# Reading a nanobody interface, replacement by replacement

The target is 6,7-dimethyl-8-ribityllumazine synthase from Laribacter hongkongensis.

Target sequence: MNPDIVNLESNLNGEGLRIGVVMARFNLPVCEGLRDACLDELLALGVEPTDITFVTVPGALEIPLALQAMAQNEDDSYDALVALGAVIRGETYHFELVSNEAGAALTRVGLDFDIPVANGVLTCDTDEQAEARMAEKGRDCARCAVEMANLQKAFYD

Starting nanobody, numbered sequentially rather than by an antibody scheme: QVKLEESGGGLVQAGGSLRLSCAASERADRTLFMAWFRQAPGAEREFVAVILWSDGSTYYADSVKGRFTISRDNAKVTVYLQMNNLKREDTAVYFCAVLILGDYVVLGRRNFYWGQGTQVTVSS

Structure prediction before any mutation:
């Protein structure tokens, strides 16, 4: 190892982290699959049950505003946030509109409030594609939230 | 408002066993997980075990792995803690906690509810 290089390794230790989760209710079976996998992985990574806040909203477009409210909560600050949702392609441009606007808004919340936001909004062509991916995506979001929370703490210490 | 009713605490000799139970006044389809915490005199409340309500997955604090088992009756929204091979260090007030879907009441700063606690005392 070169002693002049600072090496920050990924950290998946969830102990002590406060995590906020917002889940859309549209396409509920997929969202429940995302939820179950995400909560399971957060617990597996050591996030204490009482340090998880879980809120639902009607659809993917409503997730960013709920996360913004969580990010602004000075009485109970979060180390990272998670968005869980599913947008399935229909026959119109609506799919692209919802997918693009939700994604952009989630990124904006994270940058505007200087807080990691794990994007677990699945955008798929079919229900079958979403169901096939929901467990892995939910776990990946939990891992992303924990790793980014720890990375940010390492820089802002 | 969610109510939690704990029972099963008491005095037991080291090496013995106890079974705690906690019933929540909530619908099963609104329950995300239930957990046990404990607080010894003069100490902070610490995590013991949690069970995820959807599939029954369980996680334990290192200090109780292999000795304690959390389980549930899904339909009754009731969680149990089977405590075996008890040690003096397990002496504490044991609290049940539940996280529910669409929590509209914030008790403290977290999205969950606590029981009143049940005393477990392990004698030498």
């Amino acid at each position: 190892m070169n002693p002049d290089i600072v090496n920050l390794e990924s950290n998946l230790n969830g102990e002590g982290l406060r995590i906020g989760v917002v889940m859309a209710r549209f396409n509920l079976p997929v969202c429940e699959g995302l939820r179950d996998a995400c909560l399971d992985e957060l617990l597996a990574l050591g996030v204490e049950p009482t340090d998880i806040t879980f809120v639902t909203v009607p659809g993917a477009l409503e997730i960013p505003l709920a996360l913004q409210a969580m990010a602004q909560n000075e009485d109970d600050s979060y180390d990272a946030l998670v968005a869980l949702g599913a947008v399935i392609r229909g026959e119109t441009y609506h799919f692209e509109l919802v997918s693009n606007e939700a994604g952009a808004a989630l990124t904006r919340v994270g940058l505007d409030f200087d807080i990691p936001v794990a994007n677990g909004v699945l955008t798929c062509d079919t229900d079958e594609q979403a169901e096939a991916r929901m467990a892995e995506k939910g776990r990946d979001c939990a891992r992303c939230a924990v790793e980014m929370a720890n990375l940010q703490k390492a820089f802002y210490d | 408002q969610v109510k939690l009713e704990e029972s099963g605490g008491g005095l037991v000799q080291a090496g013995g066993s106890l079974r705690l139970s906690c019933a929540a006044s909530e619908r099963a389809d609104r329950t995300l997980f239930m957990a046990w915490f404990r607080q010894a005199p003069g100490a902070e409340r610490e995590f013991v075990a949690v069970i995820l309500w959807s599939d029954g997955s369980t996680y334990y604090a290192d200090s109780v792995k292999g000795r304690f088992t959390i389980s549930r009756d899904n339909a009754k929204v009731t969680v149990y803690l089977q405590m075996n091979n008890l040690k003096r260090e397990d002496t504490a007030v044991y609290f049940c906690a539940v996280l529910i879907l669409g929590d509209y009441v914030v008790l403290g700063r977290r999205n969950f509810y606590w029981g009143q606690g049940t005393q477990v005392t392990v004698s030498s």

All structures and binding effects here are computed rather than measured, so they may be mistaken.

## 1. L32I + L52M

Is L32I + L52M tolerated without loss of affinity? No, predicted affinity is lost, and the starting design remains the reference, the best so far.

In the binder's CDR1, L32 rests against target R35 and F54, whereas I32 only grazes R35 and L39. In CDR2, M52 keeps leucine's contact with target L39 but trades D40 for L43. Both replacements remain hydrophobic, which suggests that shape matters here too.

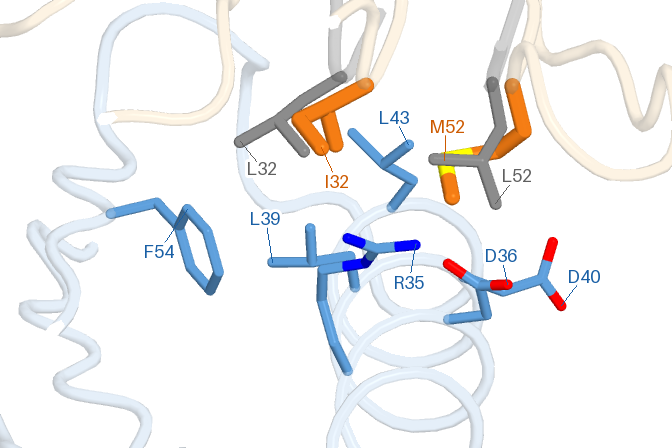
L32I and L52M, with old side chains in gray and new ones in orange, beside target R35, L39, D40, L43 and F54 in blue. The close-ups each come from a single predicted structure, whose polar contacts are dashed; the text follows the consensus of the predictions, so the two can differ.

## 2. F33Y + Y59S + R110H

Gain, loss or no change from F33Y + Y59S + R110H? A large predicted loss.

The candidate cannot be placed reliably on the target, so only the old contacts offer clues. Binder F33 touches target P49, and binder R110 forms a salt bridge with target D51. Binder Y59 hydrogen-bonds to both the side chain and backbone of target D40 while lying against L43 and A44. Serine is probably too short for that job, though any of the replacements could be responsible.

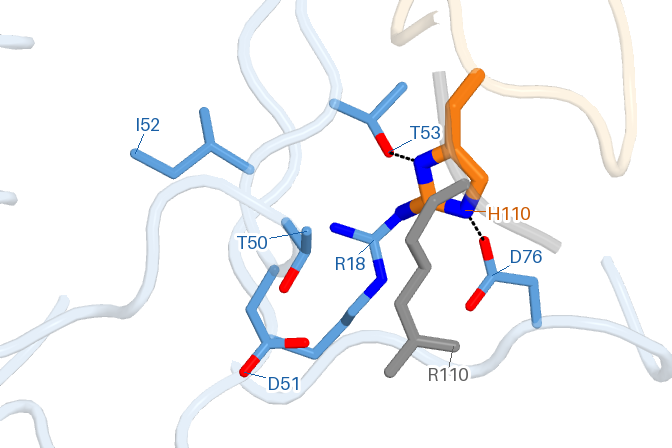
R110H near target R18, T50, D51 and D76.

## 3. S54N + L101R

How would you characterise the binding outcome of S54N + L101R? Predicted binding is severely impaired.

In the reference, binder S54 hydrogen-bonds to target D36, and L101 in CDR3 leans on target F54. No dependable bound structure emerges for the candidate. One plausible cost is putting a charge where leucine meets an aromatic ring.

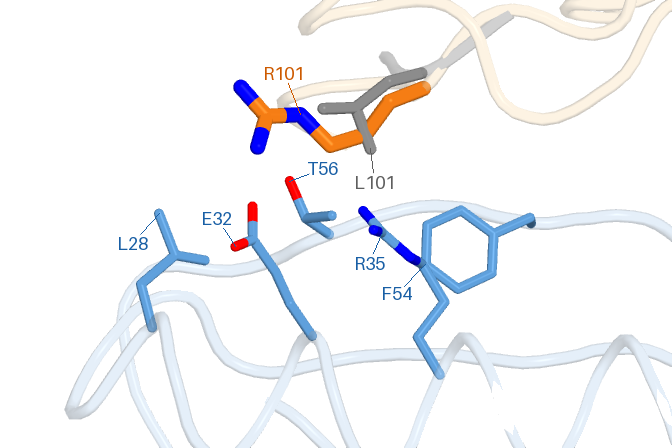
L101R near target E32, R35, F54 and T56.

## 4. L52R + S54Y

Can you tell whether L52R + S54Y improves or worsens binding? It is predicted to worsen it greatly.

Binder L52 sits against target L39 and D40, and binder S54 bonds to target D36. Arginine might seem suited to this acidic helix, yet the candidate's position is left uncertain. Two larger side chains may crowd a closely fitting part of CDR2.

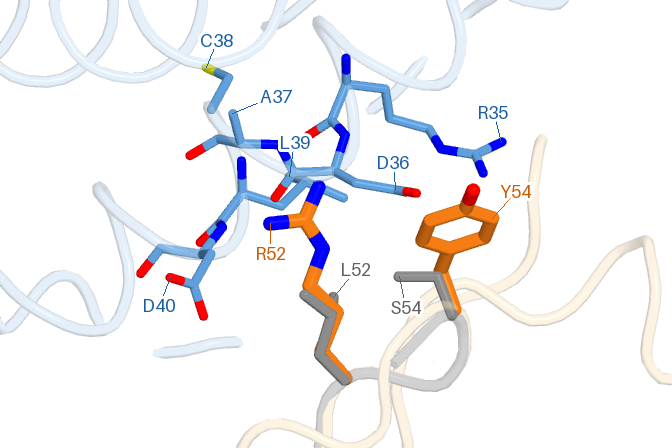
L52R and S54Y, laid onto the reference pose, beside target D36, L39 and D40.

## 5. A35W + N111D

Can the binder take A35W + N111D without losing affinity? No, modelled affinity falls sharply.

The binder's small A35 fits against target P49, while N111 in CDR3 brushes target F54. The candidate yields no trustworthy complex. Tryptophan may need more room than alanine leaves, but its effect cannot be separated from that of the new charge.

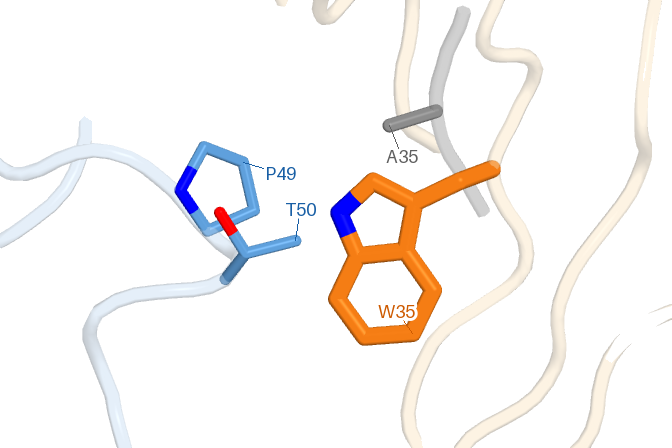
A35W beside target P49 and T50.

## 6. R109K + N111V

Does R109K + N111V bring gain, loss or no change? A large loss in computed binding.

Both CDR3 residues make only glancing contacts in the reference: R109 with target R18 and D76, and N111 with target F54. These do not explain the result, and the candidate has no reliable placement to inspect.

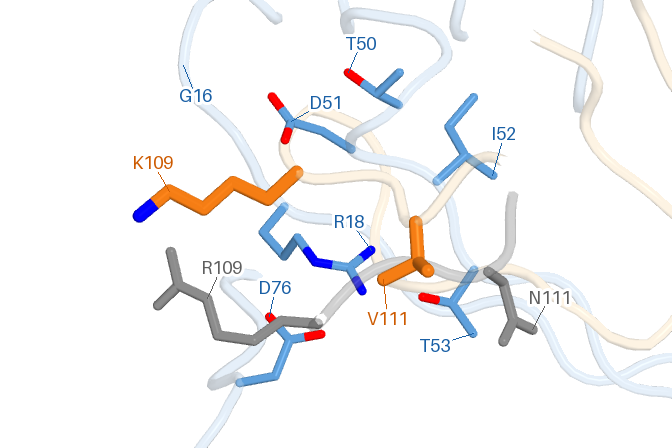
R109K and N111V, laid onto the reference pose, near target R18, T53 and D76.

## 7. V50M + L52Y

What is the binding outcome of V50M + L52Y? Binding is predicted to be much weaker.

In CDR2, V50 nestles against target L43 and P49, and L52 against target L39 and D40. Enlarging both could push the loop off the helix, although the candidate's binding geometry is too uncertain to confirm this.

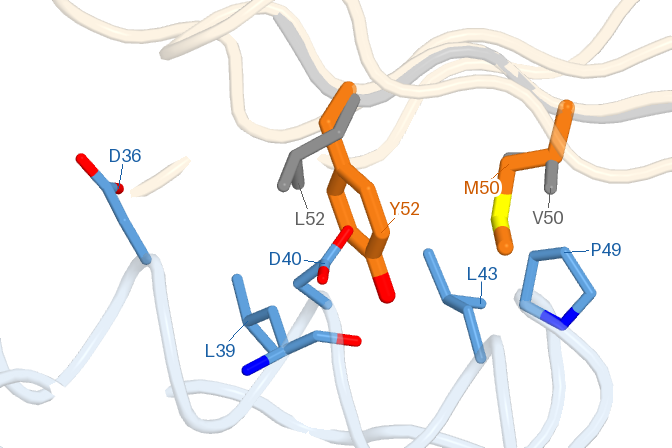
V50M and L52Y, laid onto the reference pose, facing target L39, D40, L43 and P49.

## 8. G102N + F112N

Does G102N + F112N improve or worsen binding? It improves predicted binding, and this candidate becomes the reference.

In CDR3, N112 keeps phenylalanine's contact with target T50 and adds a hydrogen bond to its backbone. Binder N102 lightly touches target T56, where glycine had no steady partner. Elsewhere, binder L32 gains target L39, and binder S54 loses its bond to target D36. The new backbone bond may help, but neither replacement is tested alone.

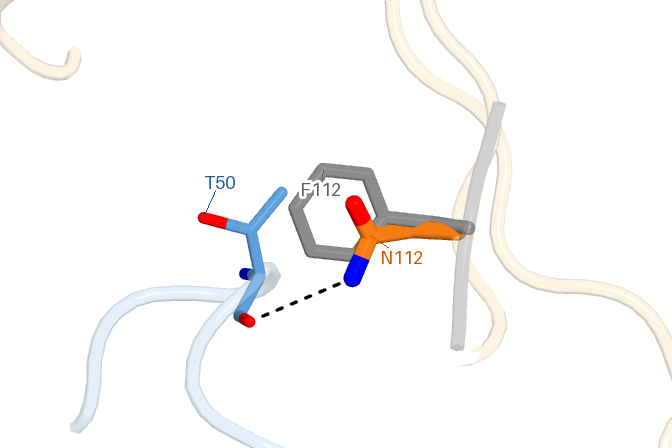
F112N beside target T50.

## 9. L107P + N111Q

Is L107P + N111Q tolerated without loss of affinity? Yes, and predicted affinity even improves, so both are carried forward.

Binder N111 by now hydrogen-bonds to the backbone of target F54, and Q111 preserves that bond. Binder L107 lies against target A69, whereas P107 only skims target N73. Binder N112 also loses its bond to target T50. The contacts do not explain the gain; proline might restrict CDR3 to a useful shape.

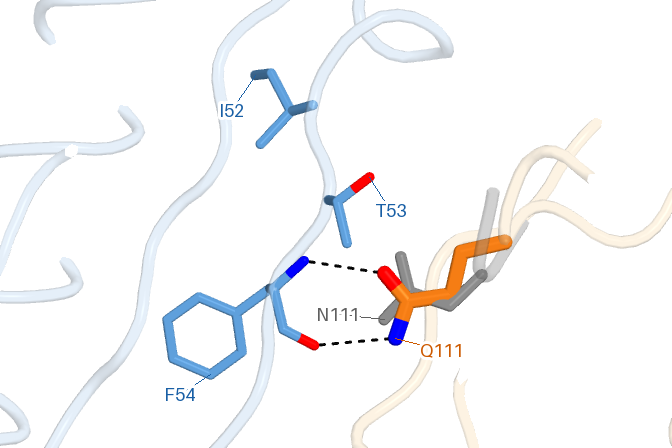
N111Q alongside target I52, T53 and F54.

## 10. S57I + N102D

Gain, loss or no change from S57I + N102D? A heavy predicted loss.

S57 in CDR2 hydrogen-bonds to target D40. Isoleucine still touches that aspartate but has no hydroxyl to offer it, a likely penalty. Binder D102 makes faint contact with target T56, where N102 has no steady contact in the reference, and its added charge may also count.

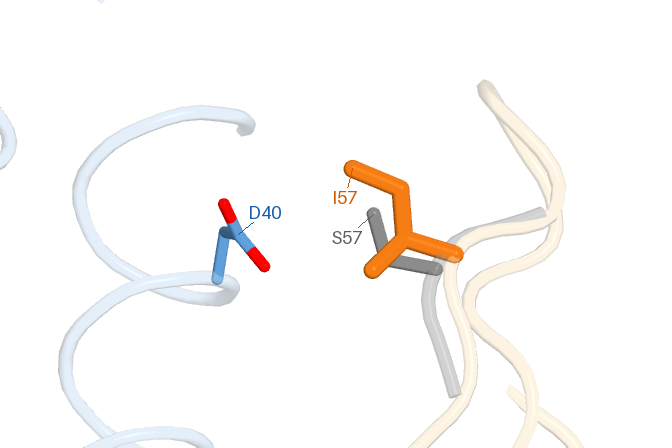
S57I beside target D40.

## 11. A35Y + N102M

How would you describe binding after A35Y + N102M? It is strongly impaired in the prediction.

Binder Y35 reaches target T50 as well as alanine's partner P49, and binder M102 gains a backbone-to-backbone hydrogen bond with target T56. However, binder L32 loses target L39, and framework F37 loses target P49. As with tryptophan earlier, bulk at binder position 35 may disturb the surrounding fit.

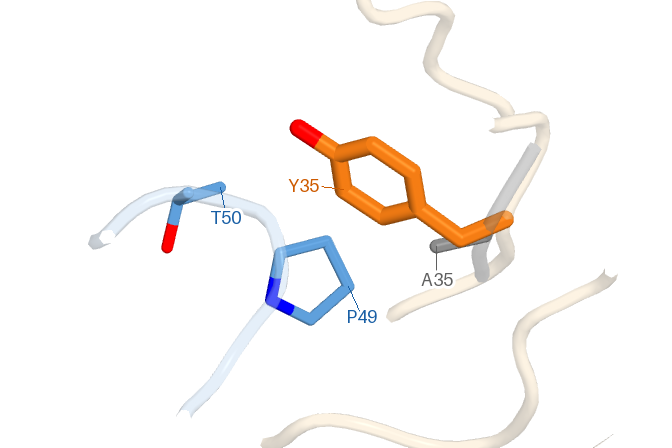
A35Y beside target P49 and T50.

## 12. V106G + R109E + N112W

Can you tell whether V106G + R109E + N112W helps or harms binding? It helps modelled binding, giving a new reference.

Binder R109 only grazes target D76, whereas E109 lies against target T50 and bonds to it backbone to backbone, an interaction that does not itself require a negative charge. Binder W112 extends asparagine's contact with target T50 to P49, plausibly because a broad ring suits proline. Binder position 106 has no steady contact either way.

The whole binder also shifts. Its F33, A35 and F37 leave target P49, while F33 moves onto target L39 and L43, and its L52 gains target D36. The benefit may lie in this rearrangement as a whole.

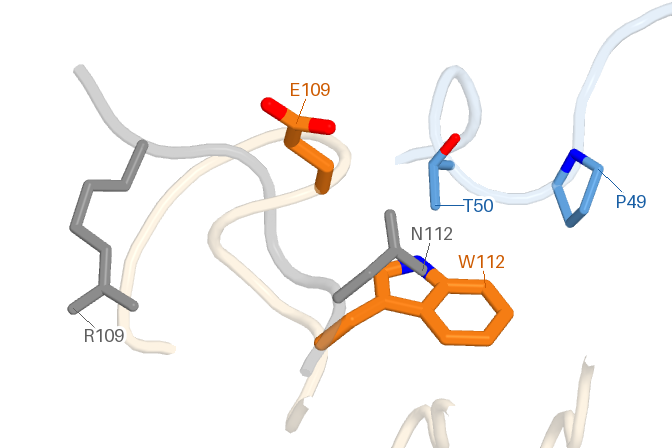
R109E and N112W beside target P49 and T50.

## 13. S57V + P107Y

Does affinity hold up under S57V + P107Y? No, much of the predicted affinity is lost.

Binder V57 gives up serine's bond to target D40 and finds no steady partner. Binder P107 touches target D76, but Y107 meets target C144 in a shifted pose. Other contacts go too: binder L32 with target R35, and hydrogen bonds from binder Y59 to target D40 and from binder N102 to target T56, a bond the reference now makes. Taking partners from D40 again looks costly, though tyrosine could be driving the shift.

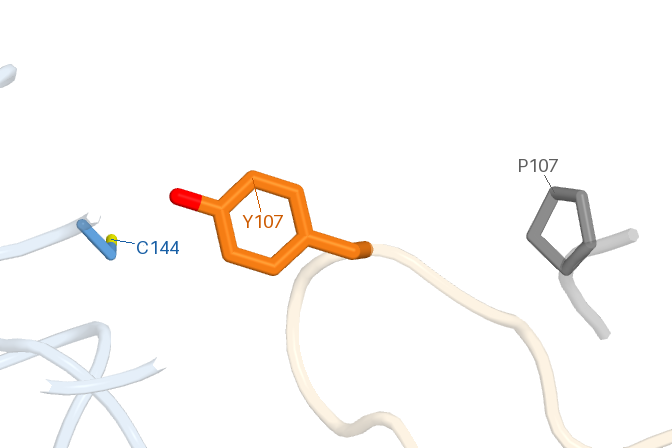
P107Y near target C144, with the old binder laid onto the new pose.

## 14. D55R + P107L

Is it gain, loss or no change for D55R + P107L? Essentially no predicted change, so the reference stays.

Binder D55 sits near the like charges of target D36 and D40; R55 instead touches D36 and forms a salt bridge with D40. Binder L107 trades proline's contact with target D76 for T53, and binder Y104 gains hydrogen bonds to target T56. These attractive contacts do not explain the flat result, and the replacements might offset each other.

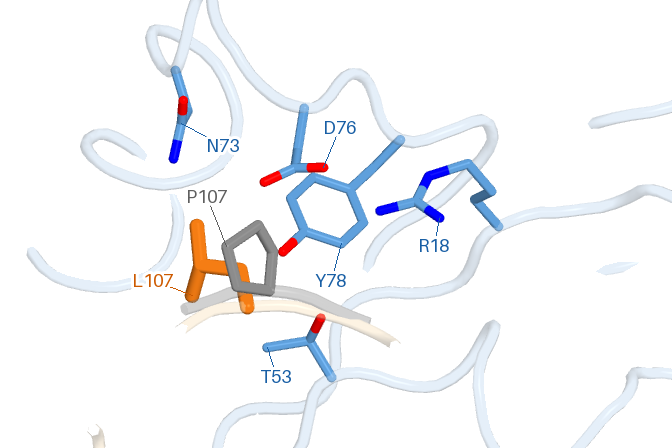
P107L near target R18, T53, N73 and D76.

## 15. N102L + Y104R + E109S

How does binding fare with N102L + Y104R + E109S? Computed binding is badly impaired.

All three CDR3 residues engage the target in the reference: N102 bonds to target T56, Y104 covers target V55, and E109 pairs with the backbone of target T50. The candidate settles into no credible arrangement. Losing an amide beside threonine and an aromatic ring beside valine could each contribute.

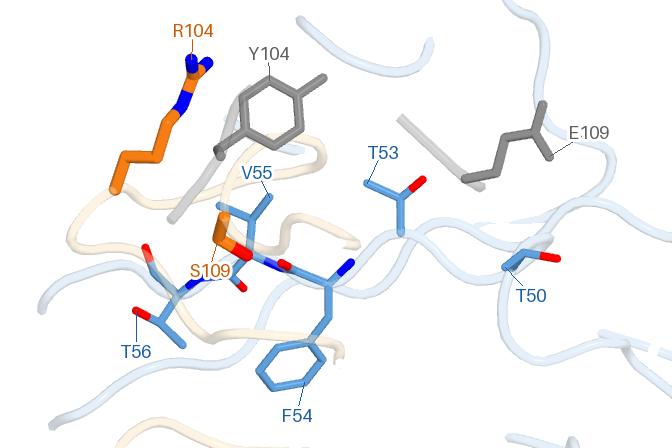
Y104R and E109S, laid onto the reference pose, near target T50, V55 and T56.

## 16. L52Y + Q111M + W112L

Would L52Y + Q111M + W112L improve or worsen binding? It is expected to worsen it markedly.

Binder L52 contacts target D36 and L39, binder Q111 bonds to the backbone of target F54, and binder W112 covers target P49 and T50. With the new complex unresolved, the reasons are tentative: tyrosine may crowd the helix, methionine lacks glutamine's amide, and leucine offers less surface than tryptophan.

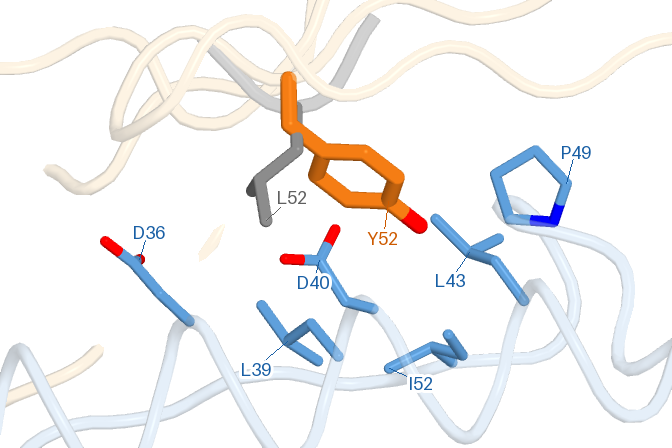
L52Y, laid onto the reference pose, near target D36, L39, D40 and L43.

## 17. L32V + S57H + Y59I

Is L32V + S57H + Y59I tolerated without loss of affinity? No, predicted affinity drops steeply.

Binder L32 spans target R35, L39 and F54, a reach that valine may lack. The other replacements remove the binder's S57 and Y59 hydroxyls, both partners of target D40. That probably weakens the hold on the helix, though the new contacts cannot be assigned with confidence.

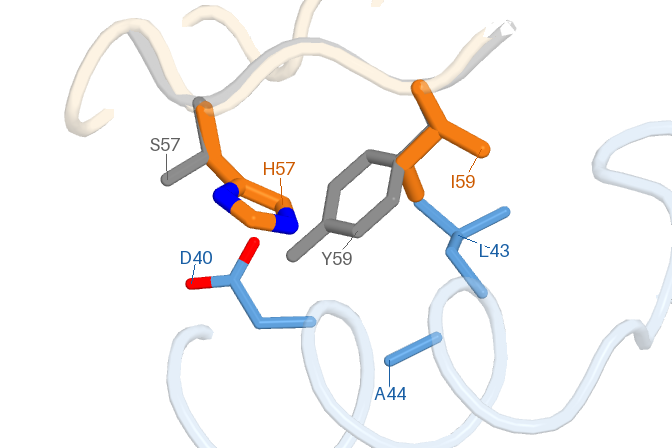
S57H and Y59I, laid onto the reference pose, beside target D40, L43 and A44.

## What this target wants from a binder

The best design is candidate 12, predicted to bind far better than the start and modelled with a confident interface. It carries G102N + V106G + L107P + R109E + N111Q + F112W, all in CDR3.

Final sequence: QVKLEESGGGLVQAGGSLRLSCAASERADRTLFMAWFRQAPGAEREFVAVILWSDGSTYYADSVKGRFTISRDNAKVTVYLQMNNLKREDTAVYFCAVLILNDYVGPGERQWYWGQGTQVTVSS

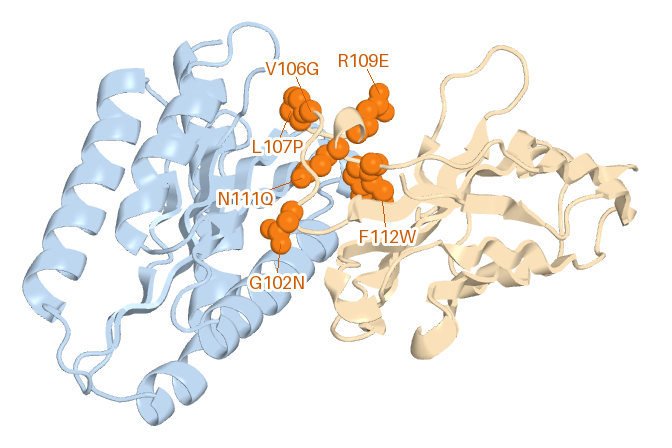
The final complex, with the target in pale blue, the binder in pale orange and side chains that differ from the start as orange spheres.

Along the target's helix, the predictions favor hydroxyls facing the acids: binder S54 for target D36, and binder S57 and Y59 for target D40. Around target L39 and L43, they favor the hydrophobic shapes of binder L32, F33, V50 and L52.

At the target's P49 and T50, they favor aromatic cover from binder W112 and framework F37, F47 and W114, with a backbone bond from binder E109. Along the neighbouring strand, they favor amides, with binder Q111 bonding to the backbone of target F54 and binder N102 to target T56. Binder L101 and Y104 supply nonpolar surface for target F54 and V55.

Because the replacements always come in groups, these preferences are inferences. The predictions argue against bulk at binder position 35, exchanging leucine 52 for longer or larger residues, and stripping target D40 of its hydrogen-bond partners. They also show that an added salt bridge or hydrogen bond need not improve a design, so each is best judged alongside what changes elsewhere.